Q: The target is a SpoIIAA-like protein from Propionivibrio: MSYEITWESRGVFKKLSGYVSADEYGQSVDVVQTDARFDELRYIIVDATGITGDDFTGEKLDEIACLKHVAHRSNTQCPVAYIVTSGRLARMIMQATLSIRKLMTIAIFPSVEDARHWFLALRHGTAHR

The starting minibinder is: GKTLDEHADEVVELLKQGKYKDALFRLADIFGSLNIPQAEELAEILKAKAEENGFADFPVDKIYNWYKIVEERRLKKAGLIN

Structure prediction before any mutation:
Amino acid sequence: MSYEITWESRGVFKKLSGYVSADEYGQSVDVVQTDARFDELRYIIVDATGITGDDFTGEKLDEIACLKHVAHRSNTQCPVAYIVTSGRLARMIMQATLSIRKLMTIAIFPSVEDARHWFLALRHGTAHR
Amino acid sequence: GKTLDEHADEVVELLKQGKYKDALFRLADIFGSLNIPQAEELAEILKAKAEENGFADFPVDKIYNWYKIVEERRLKKAGLIN
């Protein structure tokens, strides 16, 4: 399975691994955003460190970012952290999320631990680097 | 405001200019300003115009279906539908 979704008490942890197509990644976004729990989520972690191959393109990721933009209308308090160690994926994610960062709180980290510290800082009203 | 036909023309014009990302987000924003029946009609108009202009692959239905899911959820929470 190219993605695994773990529902946590206040958020979602999504692990991507192996070959991940844009369709499969998009399906993983659909699963979270159509769930009745989505409106109560207060964070999403997308761990992309296990991806060994993909067919991602700028256009495919832009489409998925647009779907996230639509879903933001129903939950405006859900920061997203991408966990990425690939420079190529980091650049693609940065480019694809440019349009939604003005409304959504999004960041990229090299580790899950860094992302969890960031979420704690956001809950206390302070974002720190 | 703009008619549904004018909204569709605006999106197609962005596609003709090679502004694919802008077309996606403009359509999503237009849907957000409409009710579901209006958005459904716009989706049909836009699919026809996009196909006529060589943009049959533009994902109108995908964006519309997502808009509808979100909008129905918002309306239920507000007590406006059952």

A: All structures and binding effects discussed here are computed, not measured.

Q: Binder Lys21 forms a salt bridge with target Asp62 and hydrogen-bonds to the target's Gln95 backbone. Would p.Lys21Phe help or hurt?

A: Hurt badly, the prediction says. No reliable complex emerges, plausibly because phenylalanine can make neither polar interaction.

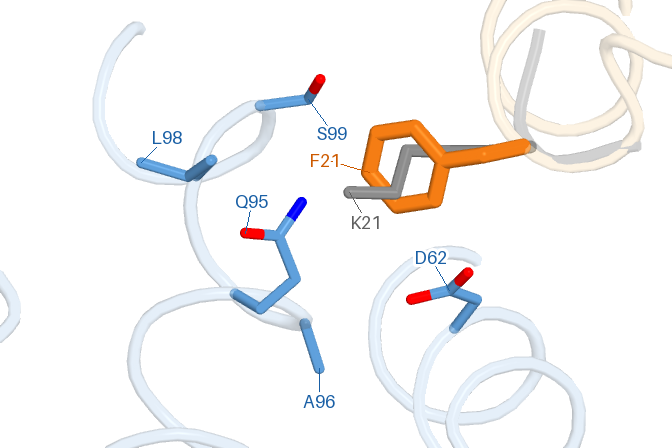
Binder p.Lys21Phe, old side chain gray and new orange, with target residues including Asp62 and Gln95 in blue. Here and below, any dashes link polar atoms that lie close in one sampled model; the discussion ignores those that don't recur across predictions.

Q: Binder Leu24 rests against target Asp62, Glu63 and Cys66, while binder Lys62 pairs with target Glu63. How does p.Leu24Ala + p.Lys62Asp rate as a modification?

A: Most likely very harmful, with no convincing binding mode predicted. Lost packing and repulsion from target Glu63 could both contribute.

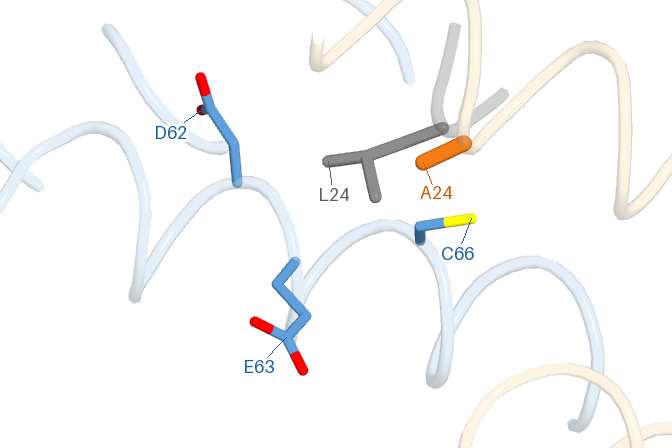
Binder p.Leu24Ala with target Asp62, Glu63 and Cys66.

Q: Binder Tyr20 touches target Glu59 and hydrogen-bonds to target Glu63; binder Arg74 meets target Arg73 and Ser74. Does p.Tyr20Leu + p.Arg74Gln outperform the parent?

A: No, they are predicted to perform alike. Leucine keeps target Glu59 and glutamine keeps target Ser74, suggesting the other contacts are dispensable or their losses offset.

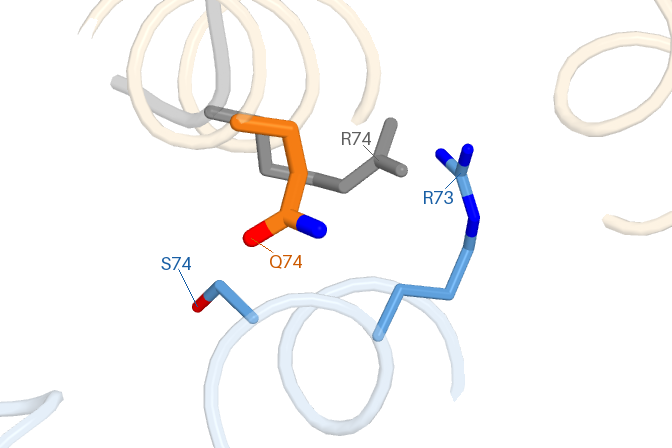
Binder p.Arg74Gln with target Arg73 and Ser74.

Q: Binder Arg73 bonds with the target's Gln33 backbone, Asp39 and Ser74, and binder Leu24 lies against target Asp62, Glu63 and Cys66. Is p.Leu24Lys + p.Arg73Gln an improvement?

A: No, a large predicted regression, leaving the binder's placement uncertain. Burying a charge, shortening the arginine, or both may be responsible.

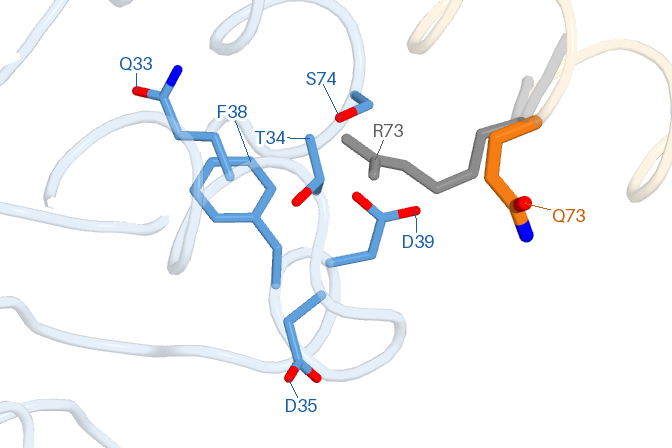
Binder p.Arg73Gln laid onto the parent's pose, near target Gln33, Asp39 and Ser74.

Q: Binder Phe25 nestles among target Ala65, Cys66, His69, Ser99 and Ile100, and binder Lys21 holds target Asp62 and Gln95. Is p.Lys21Asn + p.Phe25Ala positive, negative or null for affinity?

A: Strongly negative, as computed. The candidate finds no dependable pose. Removing the ring probably empties a hydrophobic patch, though neither mutation is isolated.

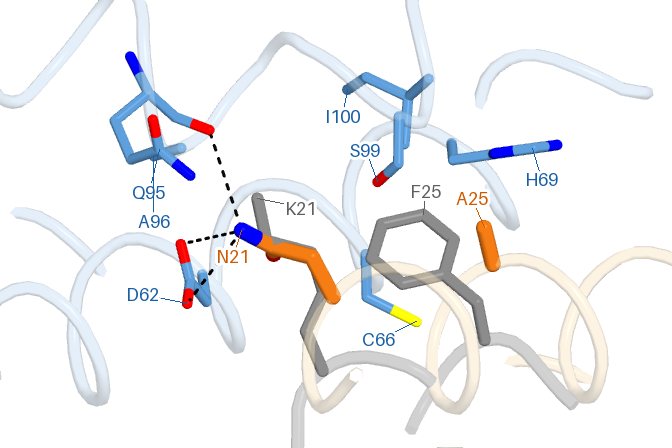
Binder p.Lys21Asn + p.Phe25Ala with target Asp62, Cys66, His69 and Ile100.

Q: Binder Ala28 grazes target Cys66, His69 and Val70; binder Lys62 contacts target Glu63 and Leu67. True or false: p.Ala28Arg + p.Lys62Pro would favor binding.

A: False; it is predicted to disfavor binding greatly, and no clear arrangement appears. Proline sacrifices a salt bridge and may distort its helix, while arginine may crowd the interface.

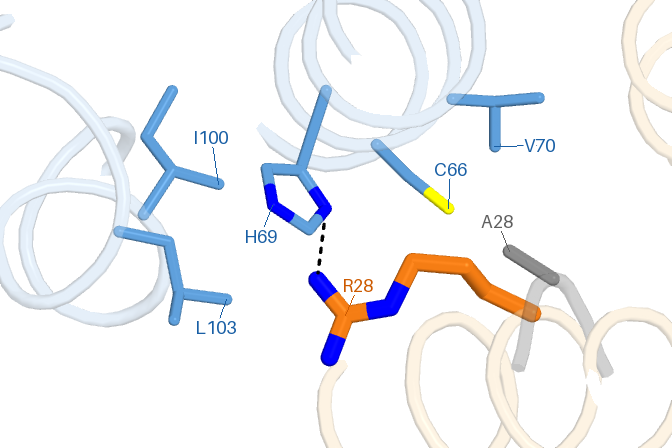
Binder p.Ala28Arg with target Cys66, His69 and Val70.

Q: Binder Gly32 just reaches target Arg73, which forms a salt bridge with binder Glu71. Would p.Gly32Ala + p.Glu71Gln help or hurt?

A: Help, by prediction, so this becomes the parent. Alanine makes only slight contact and glutamine nothing steady, but target Arg73 now bonds with binder Asp29 and the binder's Ala28 backbone. Binder Arg73 loses its salt bridge to target Asp39. Alanine may steady its helix while glutamine frees the target's arginine for new partners.

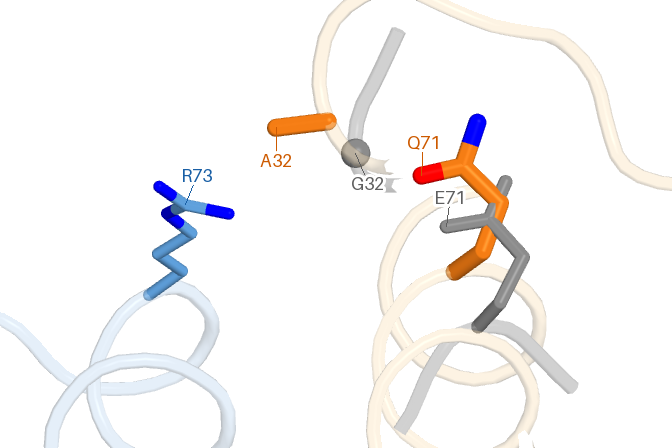
Binder p.Gly32Ala + p.Glu71Gln with target Arg73.

Q: Binder Val70 sits against target Val70, Ala71, Arg73 and Ser74. How does p.Val70Thr rate?

A: Beneficial in the prediction, and it carries forward. Threonine keeps those contacts except target Val70. Its similar size and added hydroxyl may suit this partly polar patch, although no new hydrogen bond appears.

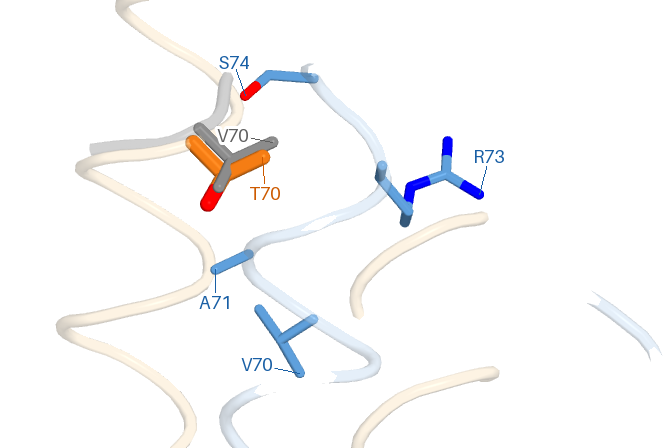
Binder p.Val70Thr with target Val70, Ala71, Arg73 and Ser74.

Q: Binder Leu24 still meets target Asp62, Glu63 and Cys66. Does p.Leu24Phe outperform the parent?

A: No, it is expected to underperform badly. The ring touches target Cys66 and Leu67, while binder Tyr20, Lys21 and Phe25 each lose a contact, suggesting its bulk displaces their helix.

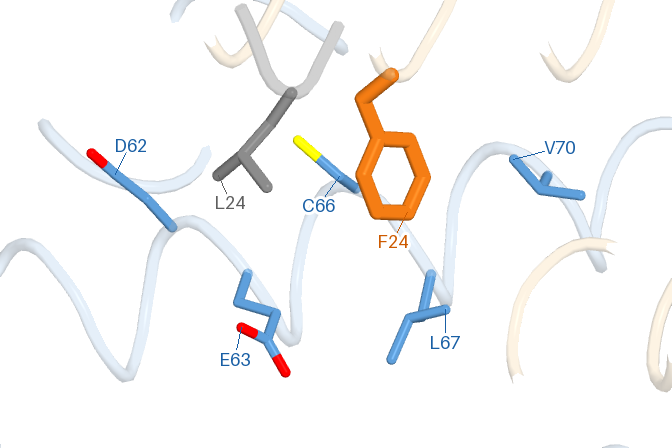
Binder p.Leu24Phe with target Asp62, Glu63, Cys66 and Leu67.

Q: Binder Asp29 hydrogen-bonds to target His69, and binder Arg73 to the backbone of target Gln33 and Thr34. Is p.Asp29Val + p.Arg73Asn an improvement?

A: No, a steep computed regression, without a trustworthy complex. Valine's side chain cannot hydrogen-bond, and asparagine probably falls short of that backbone.

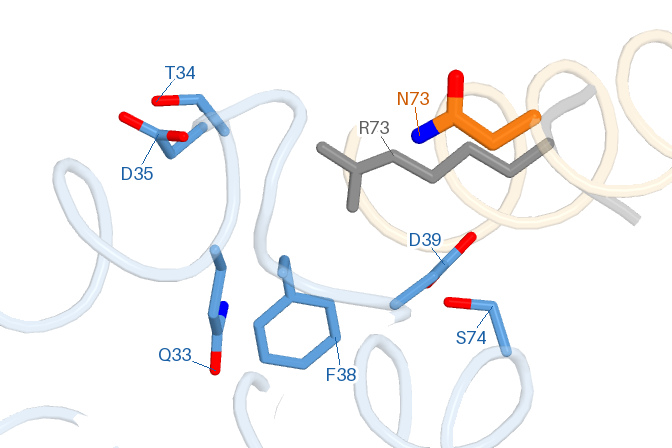
Binder p.Arg73Asn laid onto the parent's pose, near target Gln33 and Thr34.

Q: With binder Arg73 holding that same backbone, is p.Arg73Ile alone positive, negative or null for affinity?

A: Predicted to be strongly negative. No settled pose results, suggesting that arginine's long reach and hydrogen bonds anchor this helix.

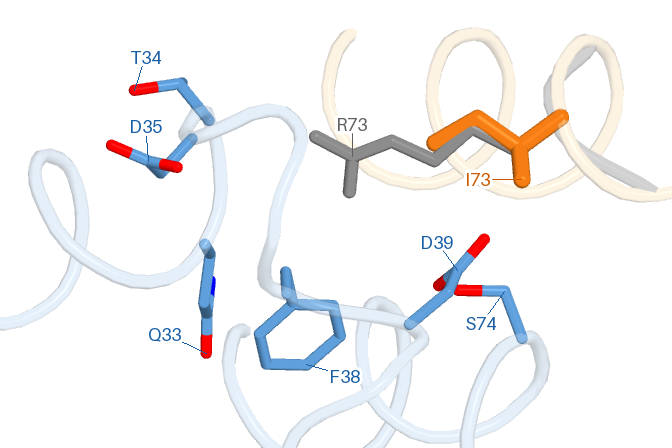
Binder p.Arg73Ile laid onto the parent's pose, near target Gln33, Thr34 and Asp39.

Q: Binder Ile63 brushes target Cys66, Leu67 and Val70, and binder Arg73 retains its backbone bonds. True or false: p.Ile63Val + p.Arg73Ala would favor binding.

A: False; modelled binding is far worse. Valine only skims target Cys66, alanine merely touches target Thr34, and binder Trp66 loses target Asp30. The missing arginine is again a likely contributor.

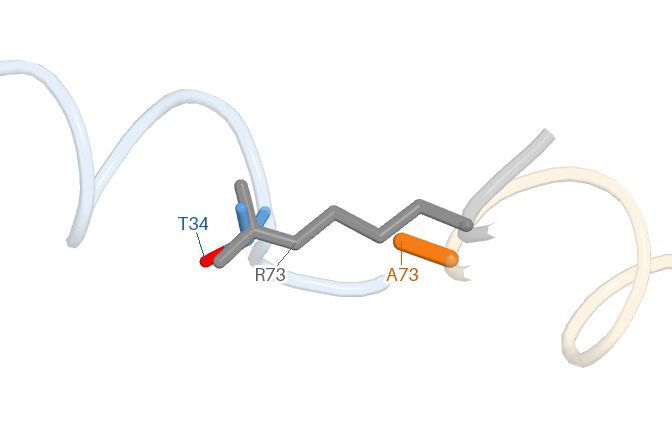
Binder p.Arg73Ala by target Thr34, with the parent laid onto the new pose.

Q: Binder Trp66 hydrogen-bonds to target Asp30 and covers target Gln33, Thr34, Leu67 and Ala71; binder Tyr67 grazes target Val70. Would p.Trp66Gln + p.Tyr67Phe help or hurt?

A: Help, as predicted, making this the parent. Glutamine hydrogen-bonds to target Gln33 and touches target Val70 and Ala71, while phenylalanine stays peripheral. Binder Lys21 gains a hydrogen bond to target Ser99, and binder Arg73 one to the target's Asp35 backbone. Less bulk may improve the seating, but the credit belongs to the pair.

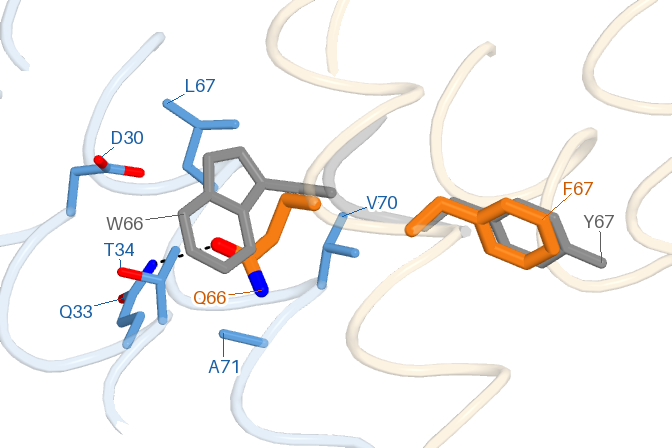
Binder p.Trp66Gln + p.Tyr67Phe with target Asp30, Gln33, Val70 and Ala71.

Q: Binder Tyr20 leans on target Glu59, and binder Gln66 bonds to target Gln33. Does p.Tyr20Phe + p.Gln66Ile outperform the parent?

A: No, predicted binding is similar, so the parent stays. Phenylalanine keeps target Glu59, and isoleucine contacts target Gln33, Leu67, Val70 and Ala71, perhaps replacing the hydrogen bond with packing.

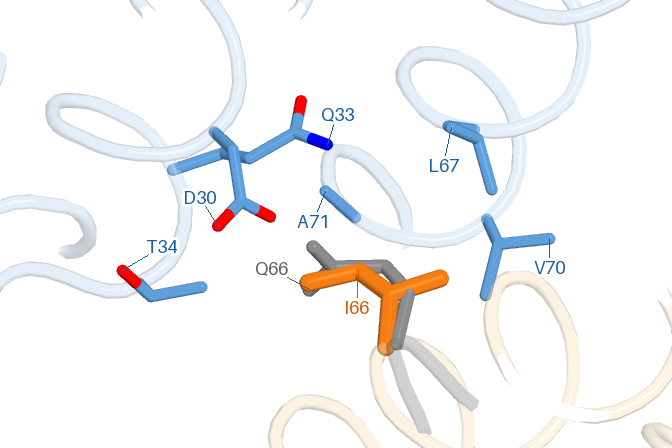
Binder p.Gln66Ile with target Gln33, Leu67, Val70 and Ala71.

Q: Binder Lys21 engages target Asp62, Gln95 and Ser99, while binder Asp29 now hardly reaches target His69. Is p.Lys21Gln + p.Asp29Gln an improvement?

A: No, computed binding is neither better nor worse. Binder Gln21 hydrogen-bonds to target Asp62, and binder Gln29 has no lasting contact. Position 21 may need length and polarity more than charge.

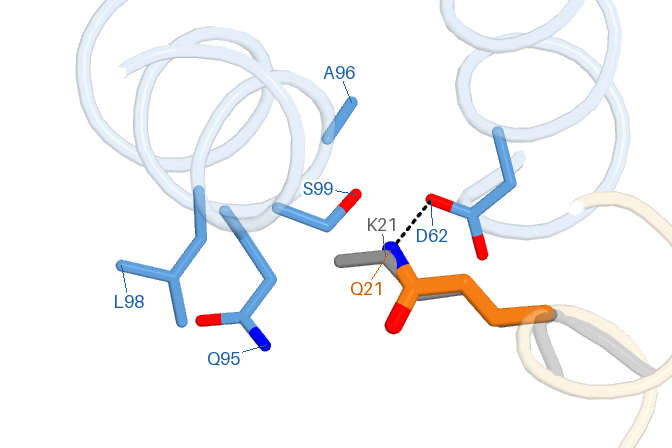
Binder p.Lys21Gln with target Asp62, Gln95 and Ser99.

Q: Binder Glu72 has no steady target partner; binder Lys77 bonds with target Asp39 and the target's Ser74 backbone. Is p.Glu72Thr + p.Lys77Arg positive, negative or null?

A: Most likely null for predicted affinity. Threonine remains out of contact, and arginine keeps both the salt bridge and the hydrogen bond, so either positive residue seems to serve.

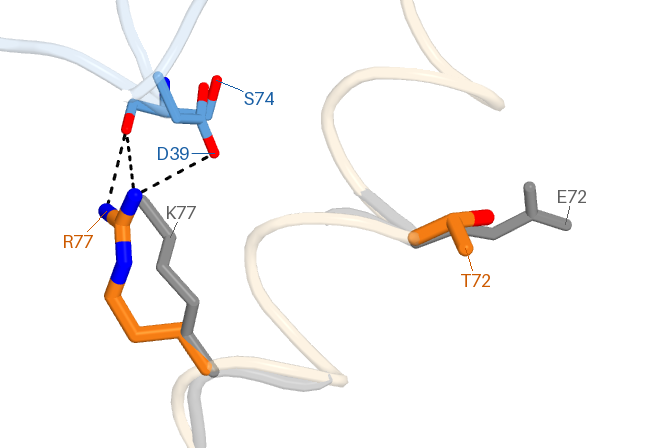
Binder p.Glu72Thr + p.Lys77Arg with target Asp39 and Ser74.

Q: Binder Ala32 lightly touches target Arg73. True or false: p.Ala32Glu would favor binding.

A: False; predicted binding is essentially unaffected. Glutamate gains a salt bridge to that arginine, perhaps too exposed to water to add much.

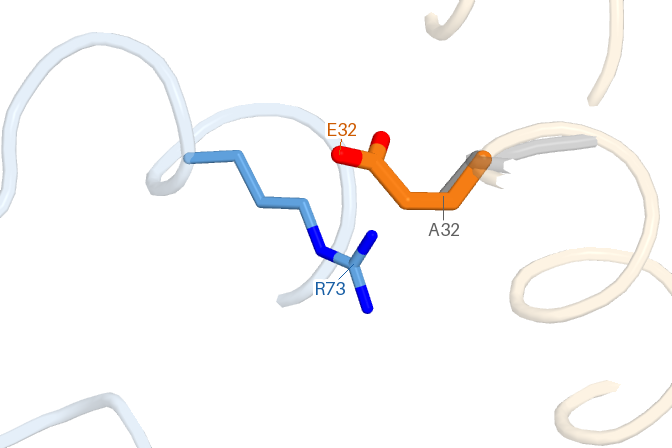
Binder p.Ala32Glu with target Arg73.

Q: Binder Ala28 skims target Cys66, His69 and Val70. Would p.Ala28Tyr help or hurt?

A: Neither, really, in the prediction. Tyrosine lies against target His69, Val70 and Arg73, but binder Phe25 loses target Ala65, possibly cancelling the gain.

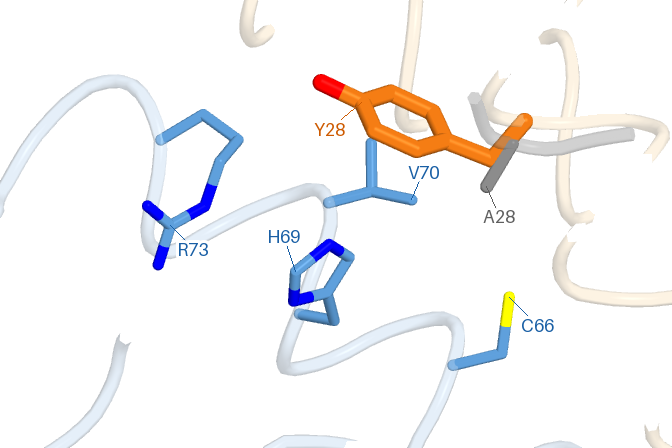
Binder p.Ala28Tyr with target Cys66, His69, Val70 and Arg73.

Q: Which candidate is best overall?

A: The one carrying p.Gly32Ala + p.Trp66Gln + p.Tyr67Phe + p.Val70Thr + p.Glu71Gln, with a confidently modelled interface and far better predicted binding than the start: GKTLDEHADEVVELLKQGKYKDALFRLADIFASLNIPQAEELAEILKAKAEENGFADFPVDKIYNQFKITQERRLKKAGLIN

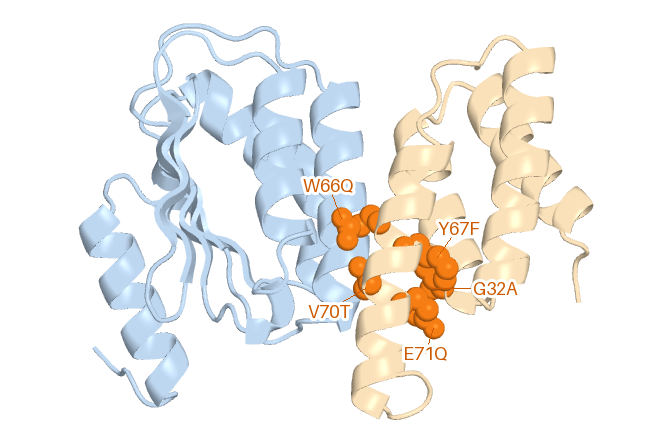
The final complex, target pale blue and binder pale orange, with mutated side chains as orange spheres.

Q: What does this target want from a binder?

A: The predictions favor an interface carried by two binder helices. One needs a long polar residue at 21 near target Asp62, a leucine-sized hydrophobe at 24, and probably the ring at 25. The other needs arginine at 73 for the target backbone from Gln33 to Asp35, and seems well served by positive charges at 62 and 77 facing target Glu63 and Asp39.

In the binder, they also favor Thr70, Ala32 together with Gln71, and Gln66 together with Phe67. Extra contacts at 28 or 32 bring no clear gain. They argue against phenylalanine at 21 or 24, shorter replacements at 73 and, less certainly because the mutations come in pairs, alanine or lysine at 24 and aspartate or proline at 62.